Researcher: What surface of the target does this binder cover? Here are the sequences.

Target: MGENLNIVVYTLEICPNCEILKTFIKANGFEYSELDLSDPVNMTELRLNNVFVREAPVLQVGDTFLTSSEIFKEGSVNADTVLPLIKGD

Starting nanobody: QVQLQESGGGLVQAGGSLRLSCAASGNFSSNYIEGWYRQAPGKEREFVASISSGGNTYYADSVKGRFTISRDNAKNTVYLQMNSLKPEDTAVYYCAVRLYYDDDDLGSESYWGQGTQVTVSS

Co-folded model of the target and the binder:
Amino acid sequence: MGENLNIVVYTLEICPNCEILKTFIKANGFEYSELDLSDPVNMTELRLNNVFVREAPVLQVGDTFLTSSEIFKEGSVNADTVLPLIKGD
Amino acid sequence: QVQLQESGGGLVQAGGSLRLSCAASGNFSSNYIEGWYRQAPGKEREFVASISSGGNTYYADSVKGRFTISRDNAKNTVYLQMNSLKPEDTAVYYCAVRLYYDDDDLGSESYWGQGTQVTVSS
Repeated sequence: MGENLNIVVYTLEICPNCEILKTFIKANGFEYSELDLSDPVNMTELRLNNVFVREAPVLQVGDTFLTSSEIFKEGSVNADTVLPLIKGD
Repeated sequence: QVQLQESGGGLVQAGGSLRLSCAASGNFSSNYIEGWYRQAPGKEREFVASISSGGNTYYADSVKGRFTISRDNAKNTVYLQMNSLKPEDTAVYYCAVRLYYDDDDLGSESYWGQGTQVTVSS
């Protein structure tokens, strides 16, 4: 059941991995909100959730956060990690 | 400080080709992502293509198979070869770069060119 629509992608303007992730999410039939990672408010929120990012993207689904190293495997989205999360399982 | 200057835009008939160039001045960090973006009238700016300092490329689905990004490191210039152009490719094309510093540095810097107009007539 894909009822958890609280998918947020934290991005930067010039970010190929951000484009890869956004394309992956839409290709699987899901919508997402986008927040600017360079905005101090968004950066503070991530740090309060123990996300100490150095790169975009960061994926948030509900209270779960994935960093770029967790999202990607060898230059592509790690579907085994990302799909269960965005599907709400 | 980095400055980016696009060139090579113009008017072309559908099915035609253009090659855009983006000459960079200033010092790049060793780790960076360069790319092309475009903005048509009344639309948001959208990603077109990118190339990393390591040579990895990525393309928007709408241009895959038609556009090719490449870089000449000696000239500090990135290119976008645009083939099989369609009226829907009409836009201002911007070159952009994001520079990354040390793994322990939380910052990165971005720079944008001024844009070059591409018009594809039917």

Modeller: The site is a patch of loops and neighbouring helices on a glutaredoxin from Methanoplanus. All structures and outcomes here are computed predictions, and none is a measurement. The starting nanobody has no reliable pose on the target. Each round edits the best design so far, called the reference, and numbering runs sequentially along each chain, without an antibody scheme.

Researcher: Round one is I33G+Y58M+R98W+D105Y, spanning the binding loops CDR1, CDR2 and CDR3. What happens?

Modeller: With no settled starting pose, the old residues have no contacts to assign. The variant is less likely to bind, by the model. It cannot be placed reliably either, so contacts offer no explanation.

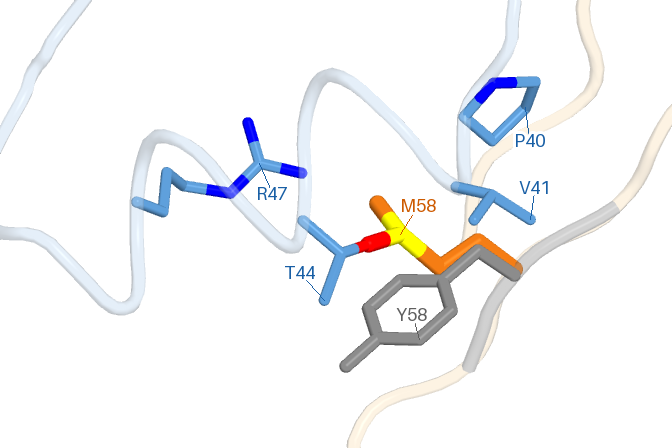
Binder edit Y58M is shown with target Pro40, Val41, Thr44 and Arg47, with the old side chain gray, the new one orange and target residues blue. Dashes in these pictures mark polar contacts in a single prediction; some don't hold up in repeat predictions, and the text doesn't count them.

Researcher: What about D105R alone, reversing a charge in CDR3?

Modeller: Binder Asp105 has no defined partner yet. Predicted affinity is about the same, and the pose stays uncertain with arginine there.

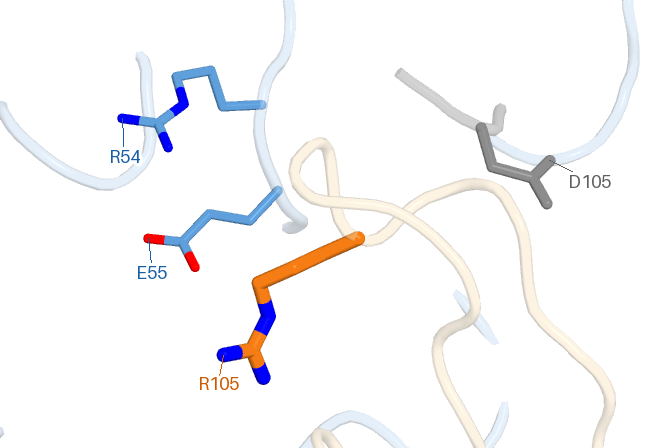
Binder edit D105R is shown with target Arg54 and Glu55.

Researcher: And D104E, next door?

Modeller: This lengthens binder Asp104, also without known contacts, while keeping its charge. The model finds binding about as likely as before. No clear pose emerges, and the starting design remains the reference.

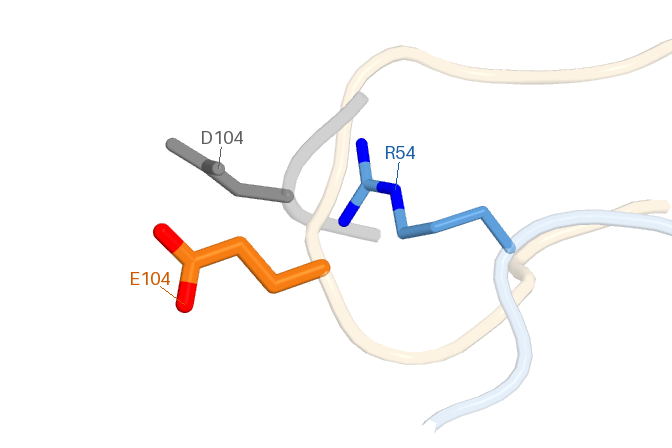
Binder edit D104E is shown with target Arg54.

Researcher: R98K exchanges one positive residue for another in CDR3. How does it fare?

Modeller: Binder Arg98 has no contacts that can be trusted. With lysine, predicted affinity is higher, and this becomes the reference. A defined pose appears, in which Lys98 hydrogen-bonds to the backbone of target Glu13 and Ile14 and lies against Ile14. Its compact amine may fit that backbone better than arginine's broad, flat end group.

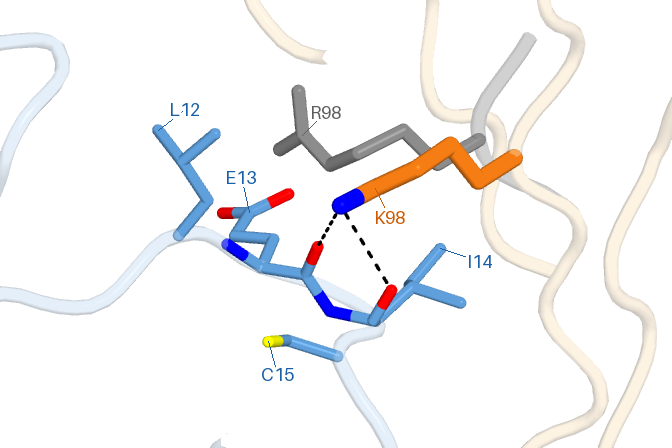
Binder edit R98K is shown with target Leu12, Glu13, Ile14 and Cys15.

Researcher: Next is D105M+L106I. What do those CDR3 positions touch now?

Modeller: Binder Asp105 rests against target Leu12 and Glu55, close to the latter's like charge. It hydrogen-bonds to the backbone of target Ala56 and pairs backbone to backbone with Arg54. Binder Leu106 contacts target Met43. The variant is far less likely to bind, by the model, and loses its defined pose. Removing aspartate's bond to Ala56 may contribute, though this round cannot separate the edits.

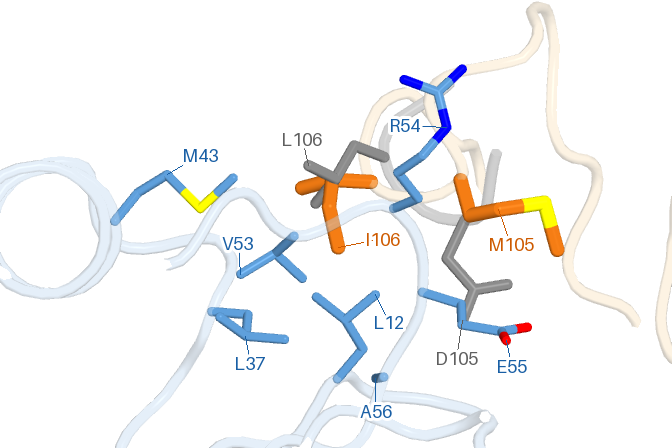
Binder edits D105M+L106I are shown with target Leu12, Leu37, Met43, Arg54, Glu55 and Ala56.

Researcher: How about I33L+S50T+D104E+Y111L?

Modeller: Binder Ile33 in CDR1 sits against target Pro16, which Ser50 in CDR2 just grazes. In CDR3, Asp104 leans on target Arg54 and Tyr111 brushes target Ile14. Predicted affinity is much lower, with no dependable pose. The fit around Pro16 may be sensitive to shape, but any of these edits could be responsible.

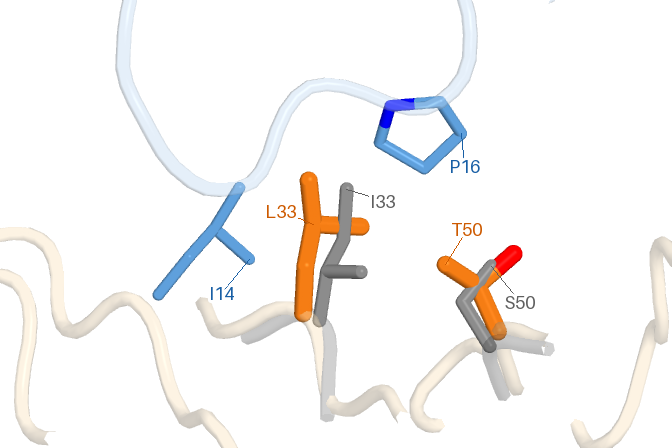
Binder edits I33L+S50T are shown with target Ile14 and Pro16.

Researcher: D104Y+D105G+L106F+S110G stays entirely within CDR3. What follows?

Modeller: Binder Asp104, Asp105 and Leu106 cover the target around Arg54, Leu12 and Met43, while Ser110 lightly touches target Glu13 and Ile14. By the model, binding is far less likely, and the placement becomes uncertain. Glycines could loosen the loop, and the aromatic rings could crowd it.

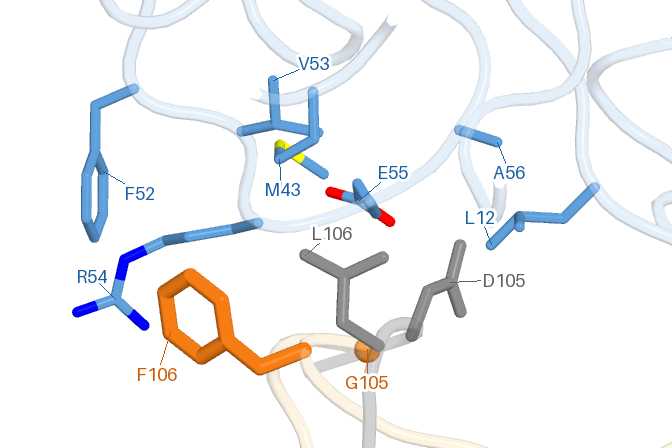
Binder edits D105G+L106F are shown with target Leu12, Met43, Phe52, Arg54 and Glu55.

Researcher: And S50H+D105Y+S110R+Y111W?

Modeller: Every side chain grows. Binder Ser50, Ser110 and Tyr111 only skim the target, whereas Asp105 bonds to its backbone at Arg54 and Ala56. Predicted affinity is far lower, and no new contacts can be assigned. The added bulk may not fit, although the cause is not isolated.

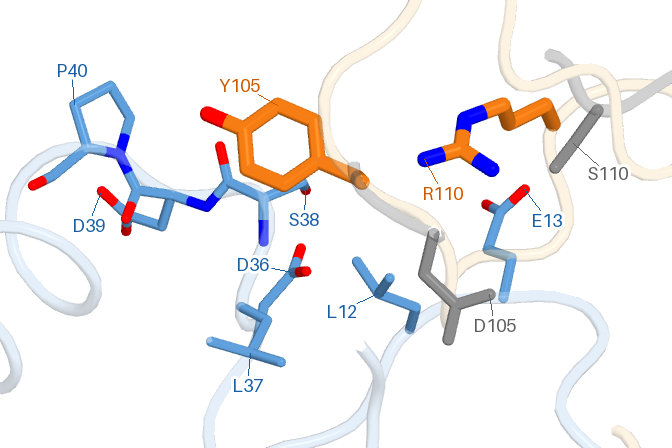
Binder edits D105Y+S110R are shown with target Leu12, Glu13, Asp36, Leu37 and Ser38.

Researcher: What does D105M do by itself?

Modeller: It removes the binder carboxylate that sits near target Glu55 and bonds to Ala56. The design is much less likely to bind, by the model, and has no settled pose. This edit is therefore enough to cause a large loss without L106I. In this reference, aspartate's hydrogen bond or its effect on loop shape seems to outweigh the charge repulsion.

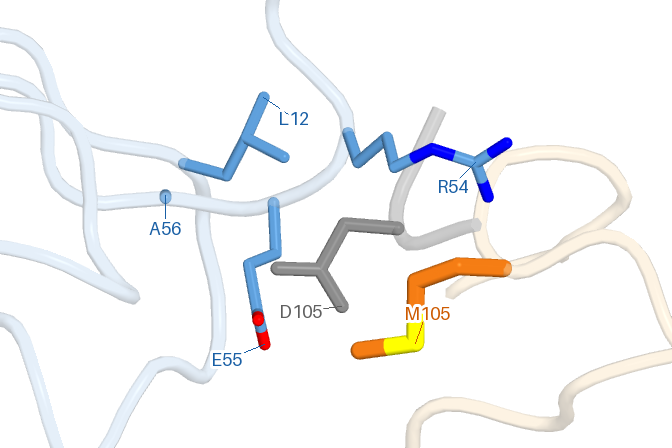
Binder edit D105M is shown with target Leu12, Arg54, Glu55 and Ala56.

Researcher: Then comes S50G+Y58W+K98I+D105Y. What is being replaced?

Modeller: In CDR2, Ser50 grazes target Pro16, and Tyr58 lies on target Glu19 and Ile20. Binder Lys98 and Asp105 both bond to the target's backbone. Predicted affinity comes out much lower, and the pose is unresolved. Isoleucine cannot make lysine's side-chain hydrogen bonds, which is one plausible cause among several.

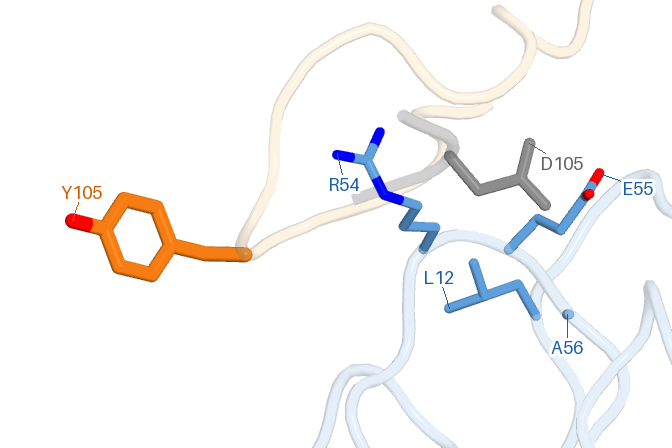
Binder edit D105Y is shown with target Leu12, Arg54, Glu55 and Ala56.

Researcher: What about N56T+Y100I+D105M+E109K?

Modeller: Binder Asn56 in CDR2 and Tyr100 and Glu109 in CDR3 make no lasting target contact. Asp105 still meets target Leu12, Arg54, Glu55 and Ala56. This variant is more likely to bind, by the model, and all four edits enter the reference.

Binder Met105 loses the Ala56 bond, keeps the other contacts and reaches target Cys15. Binder Leu106 gains target Leu12 and Leu37, while Lys98 gives up its bond to the Ile14 backbone. Nonpolar packing seems to replace some polar bonding. Since methionine alone is harmful, the accompanying edits presumably help accommodate it, perhaps through loop shape or charge.

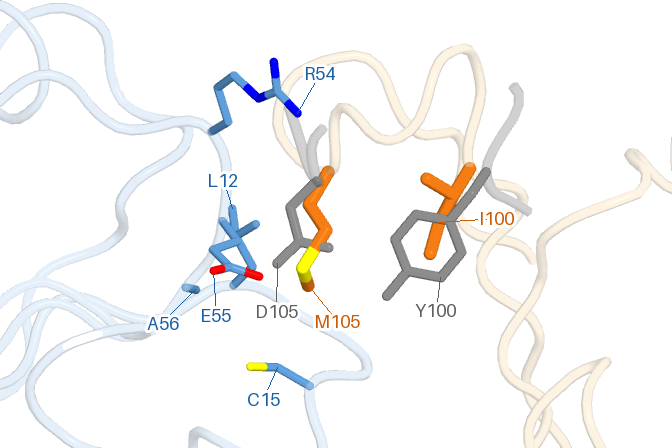
Binder edits Y100I+D105M are shown with target Leu12, Cys15, Arg54, Glu55 and Ala56.

Researcher: How does F28I+G107N compare with that?

Modeller: Neither Phe28 in CDR1 nor Gly107 in CDR3 touches the target consistently. Predicted affinity is higher, and both edits are carried forward. The new residues have no steady partners either, so contacts do not explain the gain.

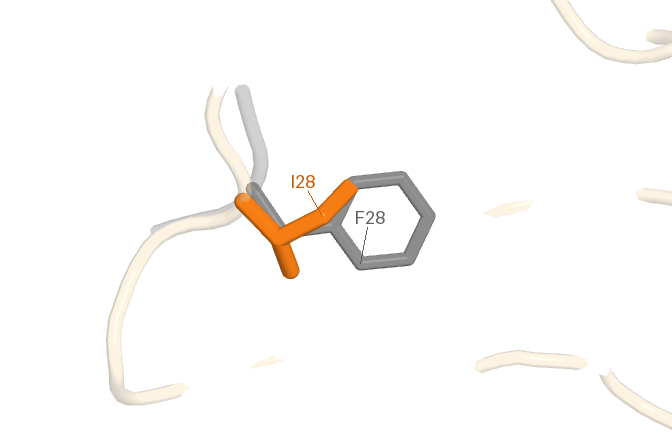
Binder edit F28I is shown, with no target residue near enough to draw.

Researcher: And S52T+G54S+L106I+S110N?

Modeller: Binder Ser52 and Gly54 in CDR2 lack stable contacts. Leu106 sits on target Leu12, Leu37 and Met43, and binder Ser110 brushes target Glu13 and Ile14. The model rates this design more likely to bind, making it the reference.

Binder Asn110 now hydrogen-bonds to Glu13 and rests on Ile14. Ile106 keeps Leu37 and Met43 and trades Leu12 for target Arg54. The CDR2 replacements gain no steady contact, and binder Ile33 loses touch with Ile14. Asparagine's longer polar reach is a plausible benefit, but it is not tested alone.

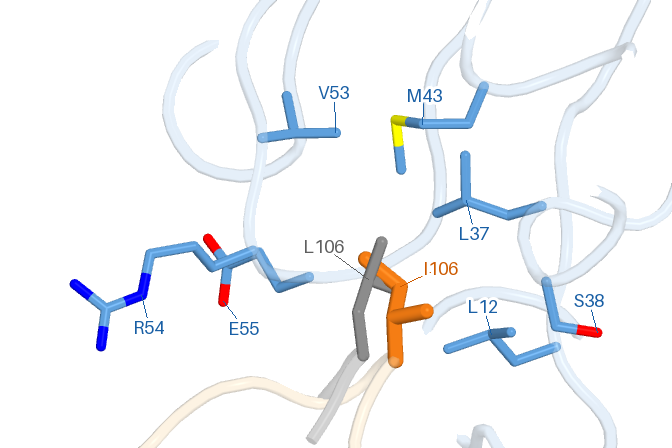
Binder edit L106I is shown with target Leu12, Leu37, Met43 and Arg54.

Researcher: What happens with M105G?

Modeller: Binder Met105 nestles among target Leu12, Cys15 and Glu55, with its backbone bonded to Arg54. Predicted affinity is far lower with glycine, and no reliable pose remains. Glycine could in principle make the same backbone bond, so lost packing or added flexibility is the likelier reason.

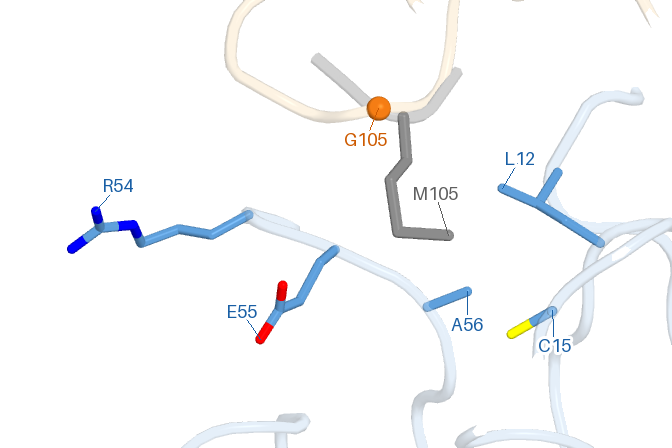
Binder edit M105G is shown with target Leu12, Cys15, Arg54, Glu55 and Ala56.

Researcher: And I106V, beside it?

Modeller: This trims a carbon from binder Ile106, which touches target Leu37, Met43 and Arg54. Predicted affinity is essentially unchanged, and the reference keeps isoleucine. Valine retains Leu37 and Met43, suggesting that contact with Arg54 matters little from this position.

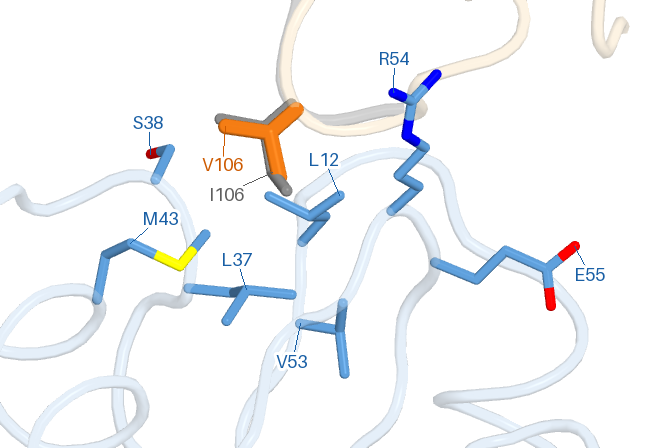
Binder edit I106V is shown with target Leu37, Met43 and Arg54.

Researcher: What does A96L+N110I do in CDR3?

Modeller: Binder Ala96 and Asn110 both contact target Ile14, and Asn110 hydrogen-bonds to target Glu13. The variant is far less likely to bind, by the model. Both replacements still meet Ile14, but Ile110 touches Glu13 without a hydrogen bond, and binder Trp112 loses Glu13.

Contacts are also gained: binder Tyr37 meets Ile14, Lys98 bonds to its backbone, and Ile106 reaches target Leu12. They do not compensate. Covering a carboxylate with a nonpolar group may be costly, or the larger Leu96 may shift the fit.

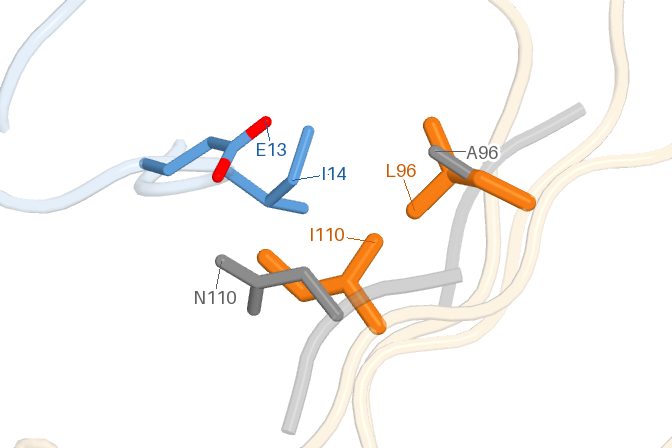
Binder edits A96L+N110I are shown with target Glu13 and Ile14.

Researcher: Y58Q+K98Q+D102N+D104N puts an amide at each position. How does it fare?

Modeller: Binder Tyr58 now lies on target Pro16 and Ile20. Lys98 bonds to the backbone of target Glu13 and touches Ile14. Binder Asp102 makes a backbone hydrogen bond to target Arg54, against which Asp104 rests. Predicted affinity is lower, so the reference stands.

Binder Gln58 keeps Ile20 and bonds to target Asn17 and the Gly75 backbone. Gln98 touches Ile14 and bonds to its backbone. Asn104 stays on Arg54, but Asn102 only grazes it. Binder Arg45 loses its salt bridge to Glu13, Trp112 leaves Glu13, and Ala96 leaves Ile14. A looser hold around Glu13 may outweigh the new bonds, though no single edit can be blamed.

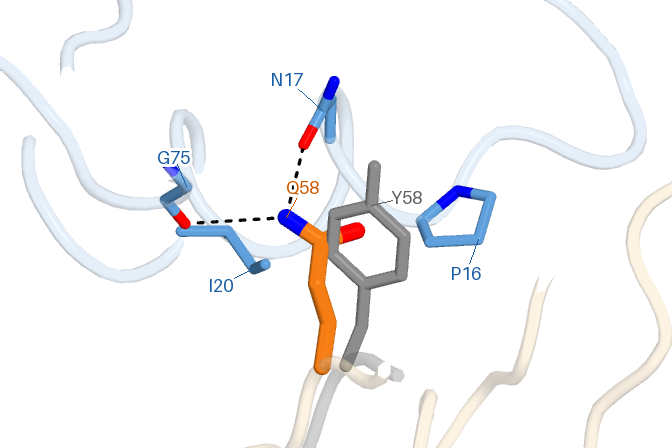
Binder edit Y58Q is shown with target Pro16, Asn17, Ile20 and Gly75.

Researcher: Which design is best overall?

Modeller: The reference from round thirteen, carrying F28I+S52T+G54S+N56T+R98K+Y100I+D105M+L106I+G107N+E109K+S110N. Its predicted affinity is far higher than the starting design's, and its interface is modelled with confidence.

Its sequence is: QVQLQESGGGLVQAGGSLRLSCAASGNISSNYIEGWYRQAPGKEREFVASITSSGTTYYADSVKGRFTISRDNAKNTVYLQMNSLKPEDTAVYYCAVKLIYDDDMINSKNYWGQGTQVTVSS

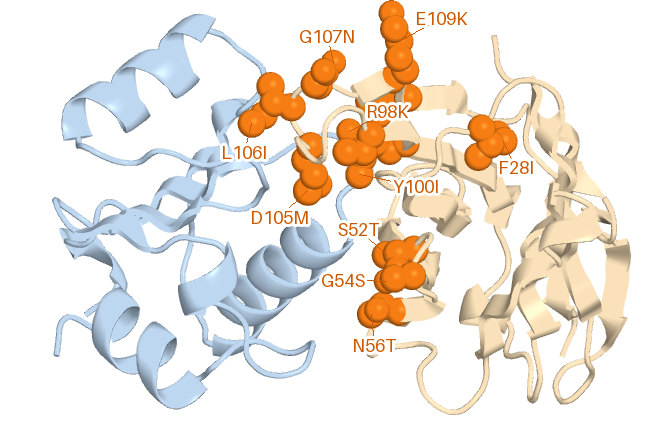
The whole final complex is shown with the target pale blue, the binder pale orange and side chains that differ from the start as orange spheres.

Researcher: So what does this target want from a binder?

Modeller: Around target Glu13 and Ile14, the predictions favor polar partners combined with close packing. Binder Lys98, the only edit shown to help on its own, bonds to the backbone. Asn110 and framework Arg45 engage Glu13, while small Ala96 and framework Trp112 lie against Ile14.

Target Pro16 is surrounded by mostly nonpolar and aromatic binder side chains: Ile33, Phe47 and Tyr58, together with small Ser50. Along target Arg54, the favored design uses backbone bonds from binder Asp102 and Met105, with Asp104 alongside. Met105 also covers target Leu12 and Cys15, and either isoleucine or valine at binder position 106 suits target Leu37 and Met43.

The predictions argue against glycine at position 105, against enlarging 96 while making 110 nonpolar, and against combinations that strip partners from Glu13. They also warn against copying an edit without its context, since methionine at 105 is favored only in the company of other changes.